How does a small protein cover a greasy sheet and its neighbouring helix while satisfying the charges around their rim? That is the problem this site on a PAS domain-containing protein poses for a 70-residue minibinder. Every structure and outcome here is computed, not measured.

Target: MKDTKLRYGTLLQLVENAQDGIVVAEKEDHDTILIYVNPAFEKLTGYNADEILYQDCRFLQGSDTEPDAVKTIRSAIDTAKPVRTILKNYRKDGTSFWNELSVTPFYDEVDQLTYYIGIQKDVTEEVELKNQLEAAQAKIAELEKQLEAGKV

Starting binder: SEIEQAMEDIYEQHKDDPEAFVLAMAILLLILARRGSGGGPSEPPEDPEDIEVSEEYWNAVVRFFERLRQ

A model of the two together, with the target as the first chain:
């Protein structure tokens, strides 16, 4: 007979062993406070859980994080709406990476709290490759334009 | 319900990434299993050994996962 119930420890191990960064936060007034991070998030960001739990999750942003992405995330959090976007985040050592962030809100009537489930993917290689492709395509288009203009 | 809405939101956000869908659903179930205890998923529950997730919630996860495969 197949076991139809899943143990808490098994679910936690799935999350703990994931390659993607996983966080849970709760809404507290203007702040979104981290209450769980998995090991992949620690590895991705360079922060240990002990130094970031019960802190607002905006610590990953830097001076050149795109303002539109930040505003989009803030609006989704404030309106309790799901959001998925790519933004530049900064590791503890100051290096940057491109984070594809997905946030899903969940209001729990029992706890009377809004939780946010966050999944982060490091998409730095993908972003850089896309930029290289776009640059190559623009160069090809320019060369094609020059060939047409130069025909006799 | 709020639970059903969260499952639909998770599906909509992650329908192109089955692994991320399963992980987000796992986190949702962990939150629900700790209702009323406070703290996050990694904090020990009041009874931390082999706490079974309810059959109702697990079946909802399985049904959503099966829909993704069709």

Initially, the binder's second helix lies across the hydrophobic patch, its first helix passes target Phe106, and a short strand meets the target's N-terminal segment. Each step mutates the running best, which changes only when a variant ranks higher. Residues are the binder's unless marked as the target's.

What does E2M+A6N+R34M+R35K do?

It is predicted to be strongly deleterious. Met34 largely withdraws from target Tyr8, while Lys35 trades arginine's packing and salt bridge at target Asp108 for a bridge to target Asp111. New hydrogen bonds from Asn6 and Lys35 apparently cannot compensate.

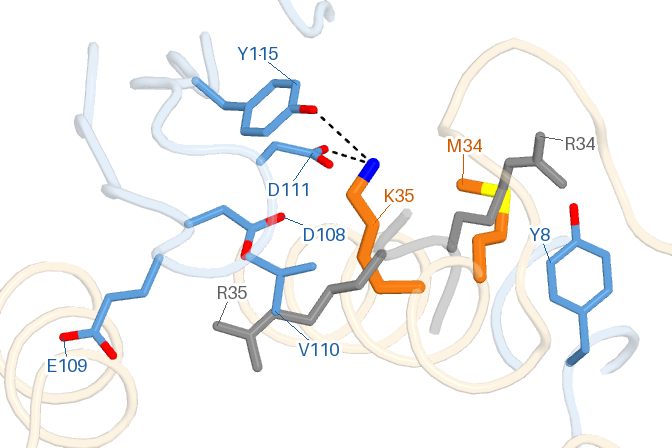
R35K+R34M near target Tyr8, Asp108 and Asp111, with old side chains gray, new ones orange and target residues blue. The close-ups each come from a single predicted structure, whose polar contacts are dashed; the discussion ignores those that don't recur across predictions.

How does D17E+L30F+D50S+E52K fare?

It ranks far lower, with no reliable model of the complex. Leu30 normally nestles against target Tyr8, Leu11 and Leu12, where phenylalanine may fit badly, though the other mutations also alter interface residues.

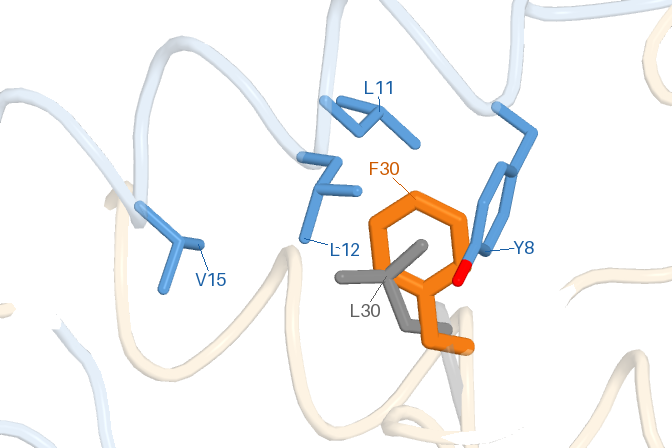
L30F beside target Tyr8, Leu11 and Leu12.

What about E2Q+A6L+G40N?

This is a poorer predicted binder. Gln2 removes a negative charge near target Glu109 and hydrogen-bonds to the backbone of target Tyr107. Leu6 still meets target Phe106, but Ile3 loses that contact, perhaps displaced by its larger neighbour.

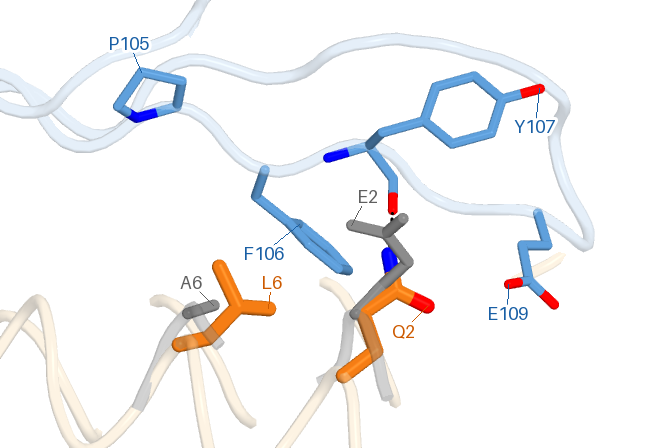
E2Q+A6L near target Phe106, Tyr107 and Glu109.

Where does H14M+L30Y+G39I rank?

Far lower, and the binder cannot be placed with confidence. A second aromatic replacement for Leu30 suggests limited room against the target's helix, although neither ring is tested alone.

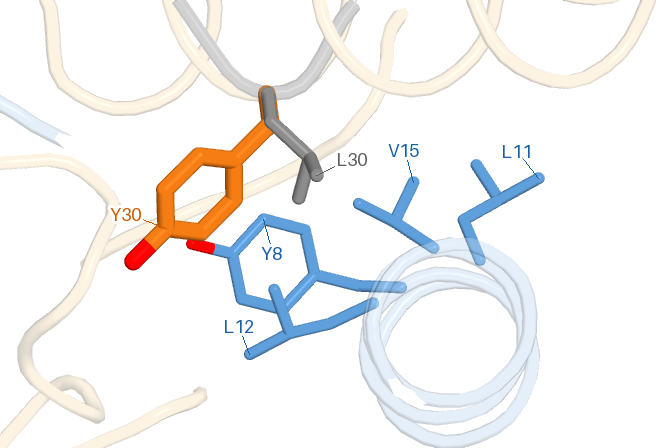
L30Y beside target Tyr8, Leu11 and Leu12.

What follows from E2I+L30V+G36N+S42L?

The step is predicted to be damaging. Val30 keeps leucine's partners and Leu42 adds packing on target Val24, but the loop loses backbone hydrogen bonds to target Asp111 and Tyr8. Glycine at 36 may allow a shape that asparagine disfavors.

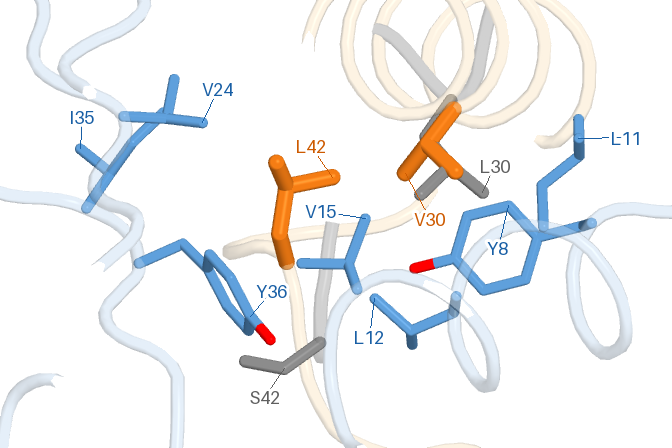
L30V+S42L with target Tyr8, Leu11, Val24 and Tyr36.

How does G40Y+P41V+V53N compare?

It is predicted to be neutral. Val41 preserves proline's contacts, and Tyr40 packs against and hydrogen-bonds to target Tyr54. Asn53 gives up valine's contact with target Leu6, so gains and losses may cancel.

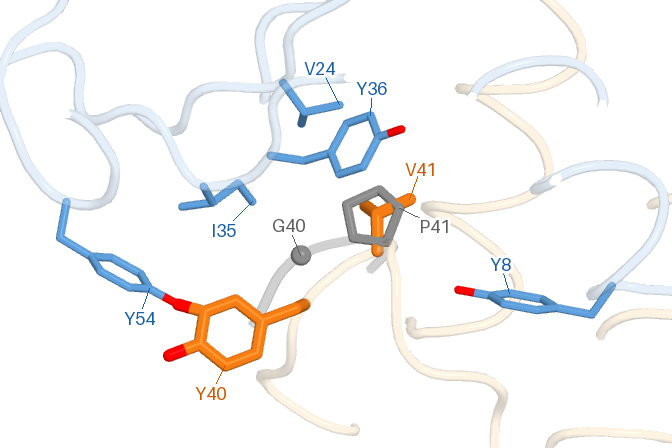
P41V+G40Y near target Tyr8, Tyr36 and Tyr54.

And I31L+S42G+D50E?

These mutations are predicted to be tolerated, leaving the starting design as the running best. Leu31 retains target Val24, Tyr115 and Ile117 but releases target Phe106. Contacts fade at positions 42 and 50, while Ile51 picks up target Leu6.

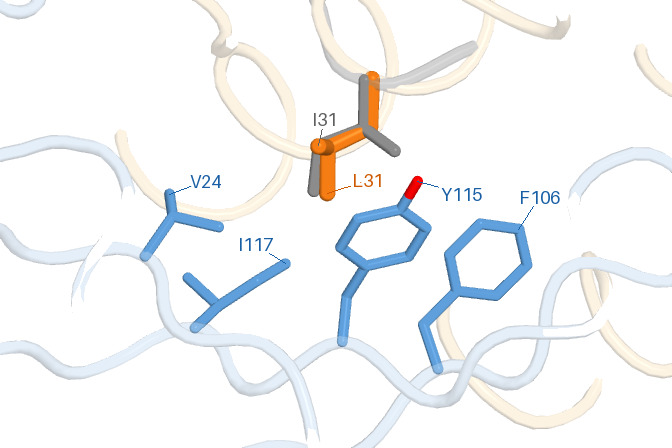
I31L among target Val24, Phe106, Tyr115 and Ile117.

What happens with E2A+D9N+P41G+S42G?

The design ranks lower. Ala2 scarcely reaches target Tyr107, and the two glycines lose the loop's packing on target Tyr36 and its hydrogen bond to target Tyr8. An already glycine-rich loop may become too flexible.

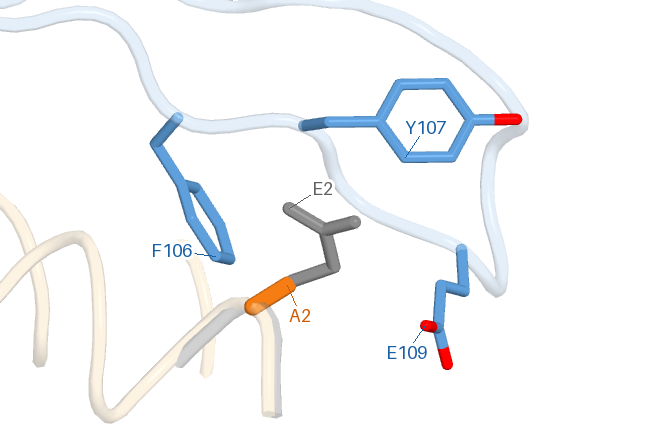
E2A near target Phe106, Tyr107 and Glu109.

How does D9E+L30M+I31L+F64L fare?

It is predicted to be beneficial and becomes the running best. Met30 keeps target Tyr8, Leu11 and Leu12, and its flexible, unbranched chain may fit them better than a ring or a branched residue. Glu9 still meets target Pro82, Leu31 loses target Phe106 and Ile117, and Leu64 makes no lasting contact. Elsewhere, Ala26 gains target Leu11 and Pro48 forms a backbone hydrogen bond with target Gly9. No single mutation can take the credit.

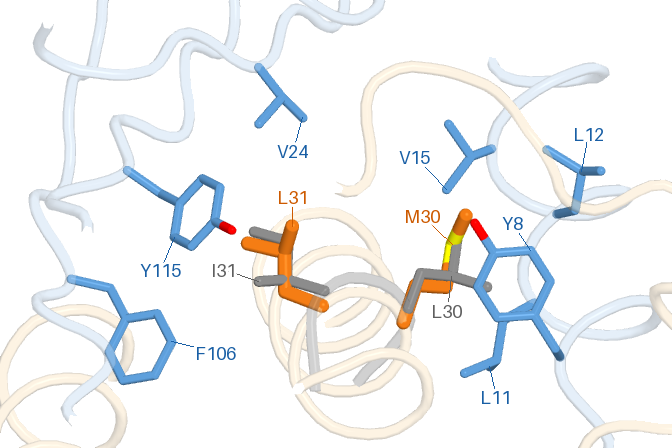
I31L+L30M with target Tyr8, Leu11, Leu12, Val24 and Tyr115.

What does L23F+I27F+R35Y+E55W do?

It gives a much poorer predicted binder with no dependable placement. Leu23 and Ile27 normally converge on target Ile22, where two rings may cause crowding. The step also removes the charges that pair with target Asp108 and Lys5.

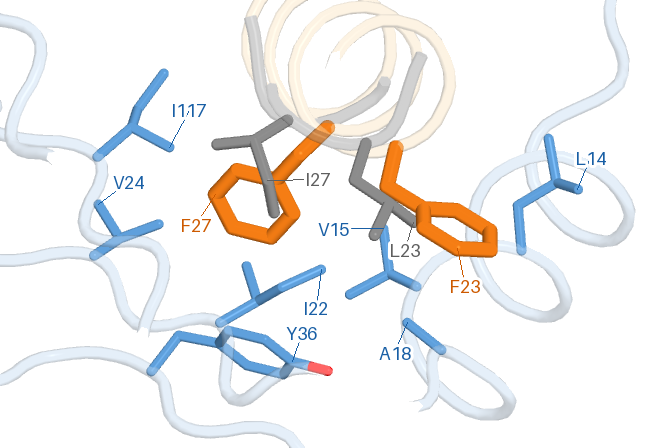
I27F+L23F among target Leu14, Val15, Ile22 and Val24.

What about L28M+L32R+P44V+V53L?

This ranks far lower. Met28 and Arg32 both still touch target Phe106, but arginine brings a charge to a hydrophobic contact, which may be costly. Leu53 shifts its backbone pairing from target Leu6 to Thr4, and the first helix loses packing on target Pro82, Thr104 and Tyr107.

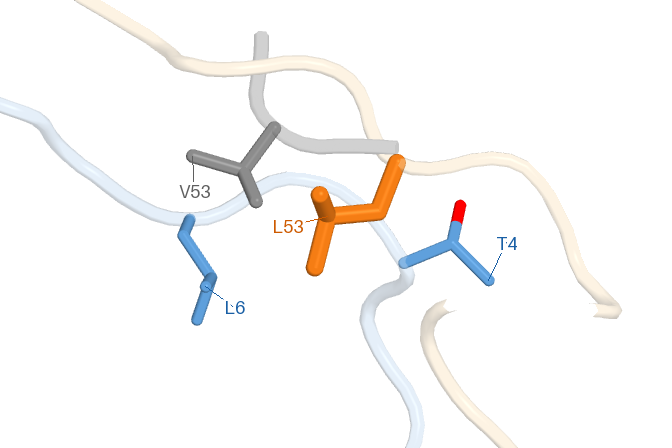
V53L beside target Thr4 and Leu6, with the old binder laid onto the new pose.

Where does W58L+F65L+L68Q rank?

Higher, so all three mutations join the running best. Leu58 keeps tryptophan's contact with target Leu6 and adds target Thr4. Positions 65 and 68, previously without steady contacts, now meet target Leu14, with Gln68 hydrogen-bonding to its backbone and touching target Asn17. Smaller side chains may let the third helix settle closer, although backbone bonds to target Tyr8 and Gly9 are lost.

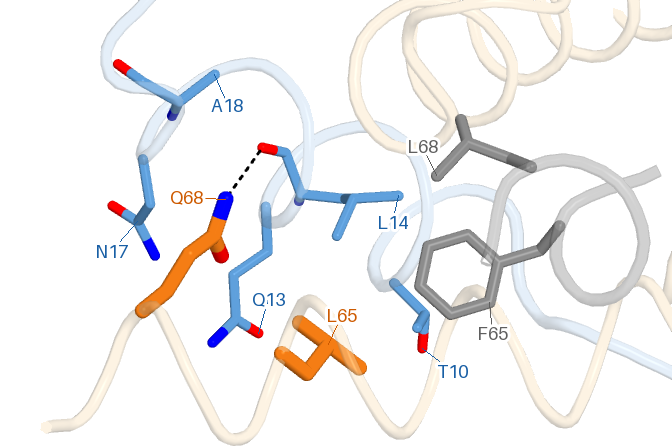
L68Q+F65L near target Leu14 and Asn17, with the old binder laid onto the new pose.

What follows from D16E+I27L+E55D+Q68M?

The step is predicted to be severely damaging. Leu27 keeps isoleucine's partners, but Glu16 loses the salt bridge to target Arg84, and Asp55 sits near the like-charged target Asp3. Met68, lacking glutamine's amide, loses both the hydrogen bond and the packing at target Leu14.

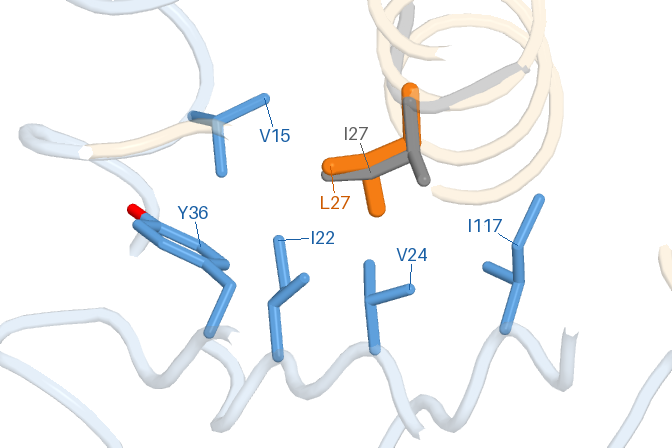
I27L among target Val15, Ile22, Val24, Tyr36 and Ile117.

How does I3F+A20T+A33I+V53Q compare?

It is a far poorer predicted binder. Thr20 gains a hydrogen bond to target Lys121, but Phe3 only grazes target Phe106. Gln53 loses valine's backbone pairing with target Thr4 and its packing on target Leu6, plausibly loosening the strand.

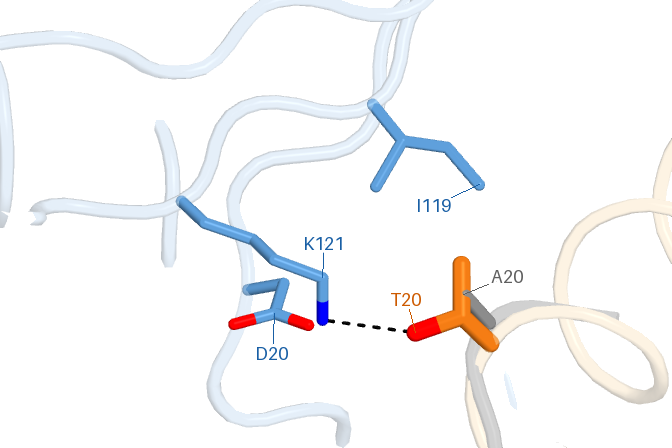
A20T near target Asp20, Ile119 and Lys121.

And R35P+I51T+E55G+L65M?

The combination is predicted to be highly deleterious. Pro35 cannot replace arginine's salt bridge to target Asp108, and Met65 leaves target Leu14. Thr51 pairs its backbone with target Tyr8 instead of Leu6, suggesting a shifted strand.

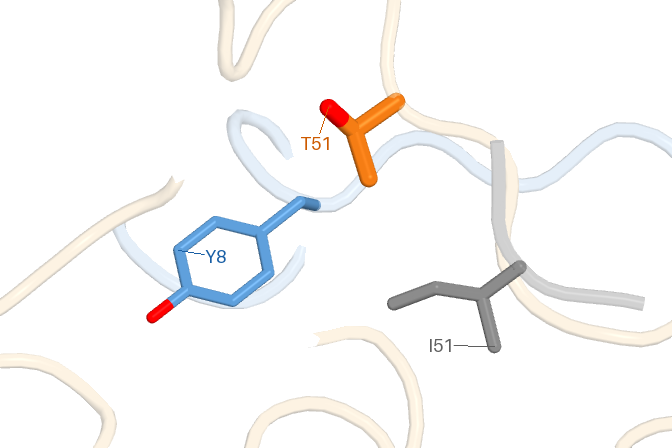
I51T beside target Tyr8, with the old binder laid onto the new pose.

What happens with I3A+I10L+L31I+L58I?

It ranks far lower. Ala3 nearly loses target Phe106, Ile31 exchanges target Val24 for Phe106, and Ile58 releases target Thr4. All four positions stay hydrophobic, so size and branching probably matter.

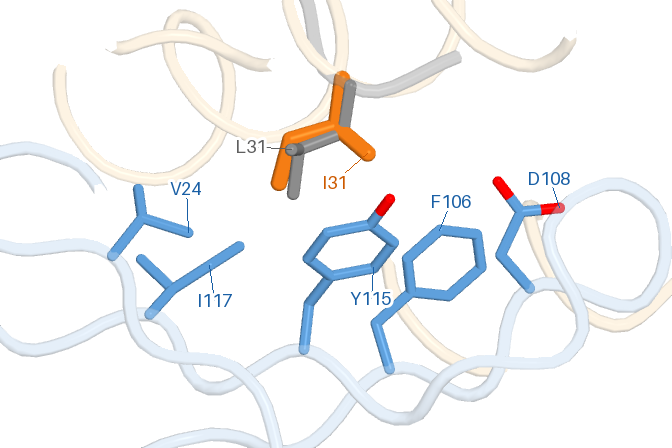
L31I among target Val24, Phe106, Tyr115 and Ile117.

What does Y11A+L32V+I51V+V53A do?

It is predicted to be very damaging. Val32 still reaches target Phe106, but positions 51 and 53 lose their backbone pairing with target Leu6 and Thr4. The larger original side chains may help hold the strand in place.

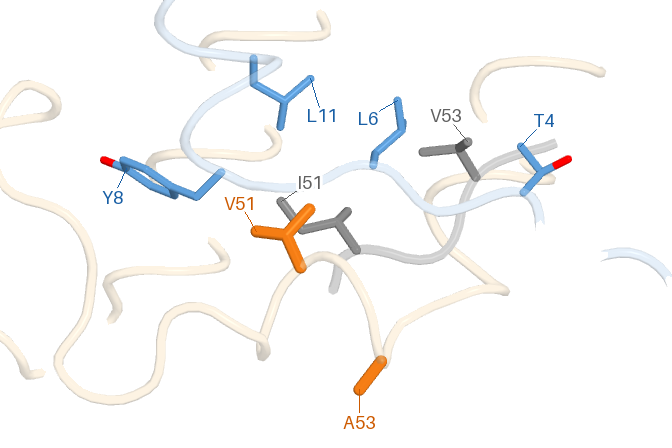
I51V+V53A near target Thr4, Leu6 and Tyr8.

How does D47E+V61Q+V62R fare?

It is a much poorer predicted binder. Gln61 keeps valine's partners, target Leu6 and Leu14, while Gln68 loses packing on the latter. These small contact changes hardly explain the drop, though placing an amide between leucines may be costly.

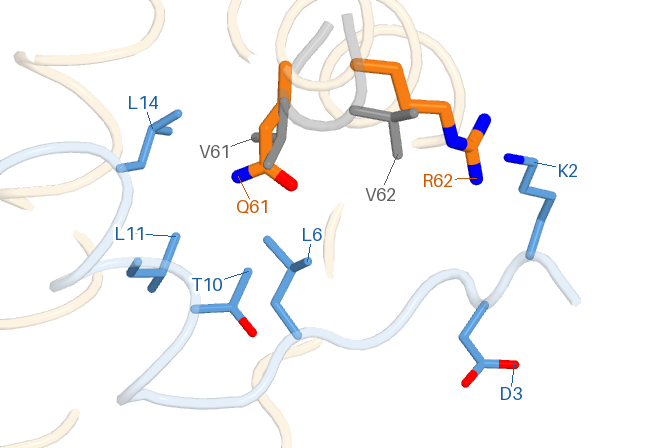
V61Q+V62R near target Leu6, Leu11 and Leu14.

Which design is best overall?

The one carrying D9E+L30M+I31L+F64L and W58L+F65L+L68Q. It ranks far higher than the start, and its interface is confidently predicted.

Final binder: SEIEQAMEEIYEQHKDDPEAFVLAMAILLMLLARRGSGGGPSEPPEDPEDIEVSEEYLNAVVRLLERQRQ

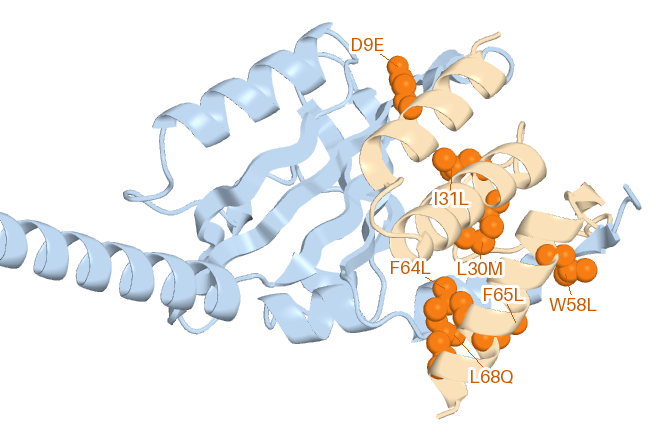
The final complex, with the target pale blue, the binder pale orange and the mutated side chains as orange spheres.

What does this target want from a binder?

The predictions favor an aliphatic core: Leu23, Ile27, Met30 and Leu31 against the target's helix and sheet, with Ile3, Leu28 and Leu32 around target Phe106. They also favor Ile51 and Val53 pairing with the target's N-terminal strand, and Leu58, Val61 and Leu65 covering target Leu6 and Leu14. At the rim, the best model uses Gln13 and Gln68 for hydrogen bonds to the target's backbone, while Asp16, Asp17 and Arg35 pair with target Arg84, Lys121 and Asp108, respectively.

Because the mutations come in groups, the warnings are inferences. The predictions disfavor aromatic rings at 23, 27 and 30, polar side chains at 32 and 61, glycines at both 41 and 42, and the loss of Arg35. Position 53 tolerates asparagine early on, but once its backbone pairs with the target, every design that replaces the valine ranks far lower.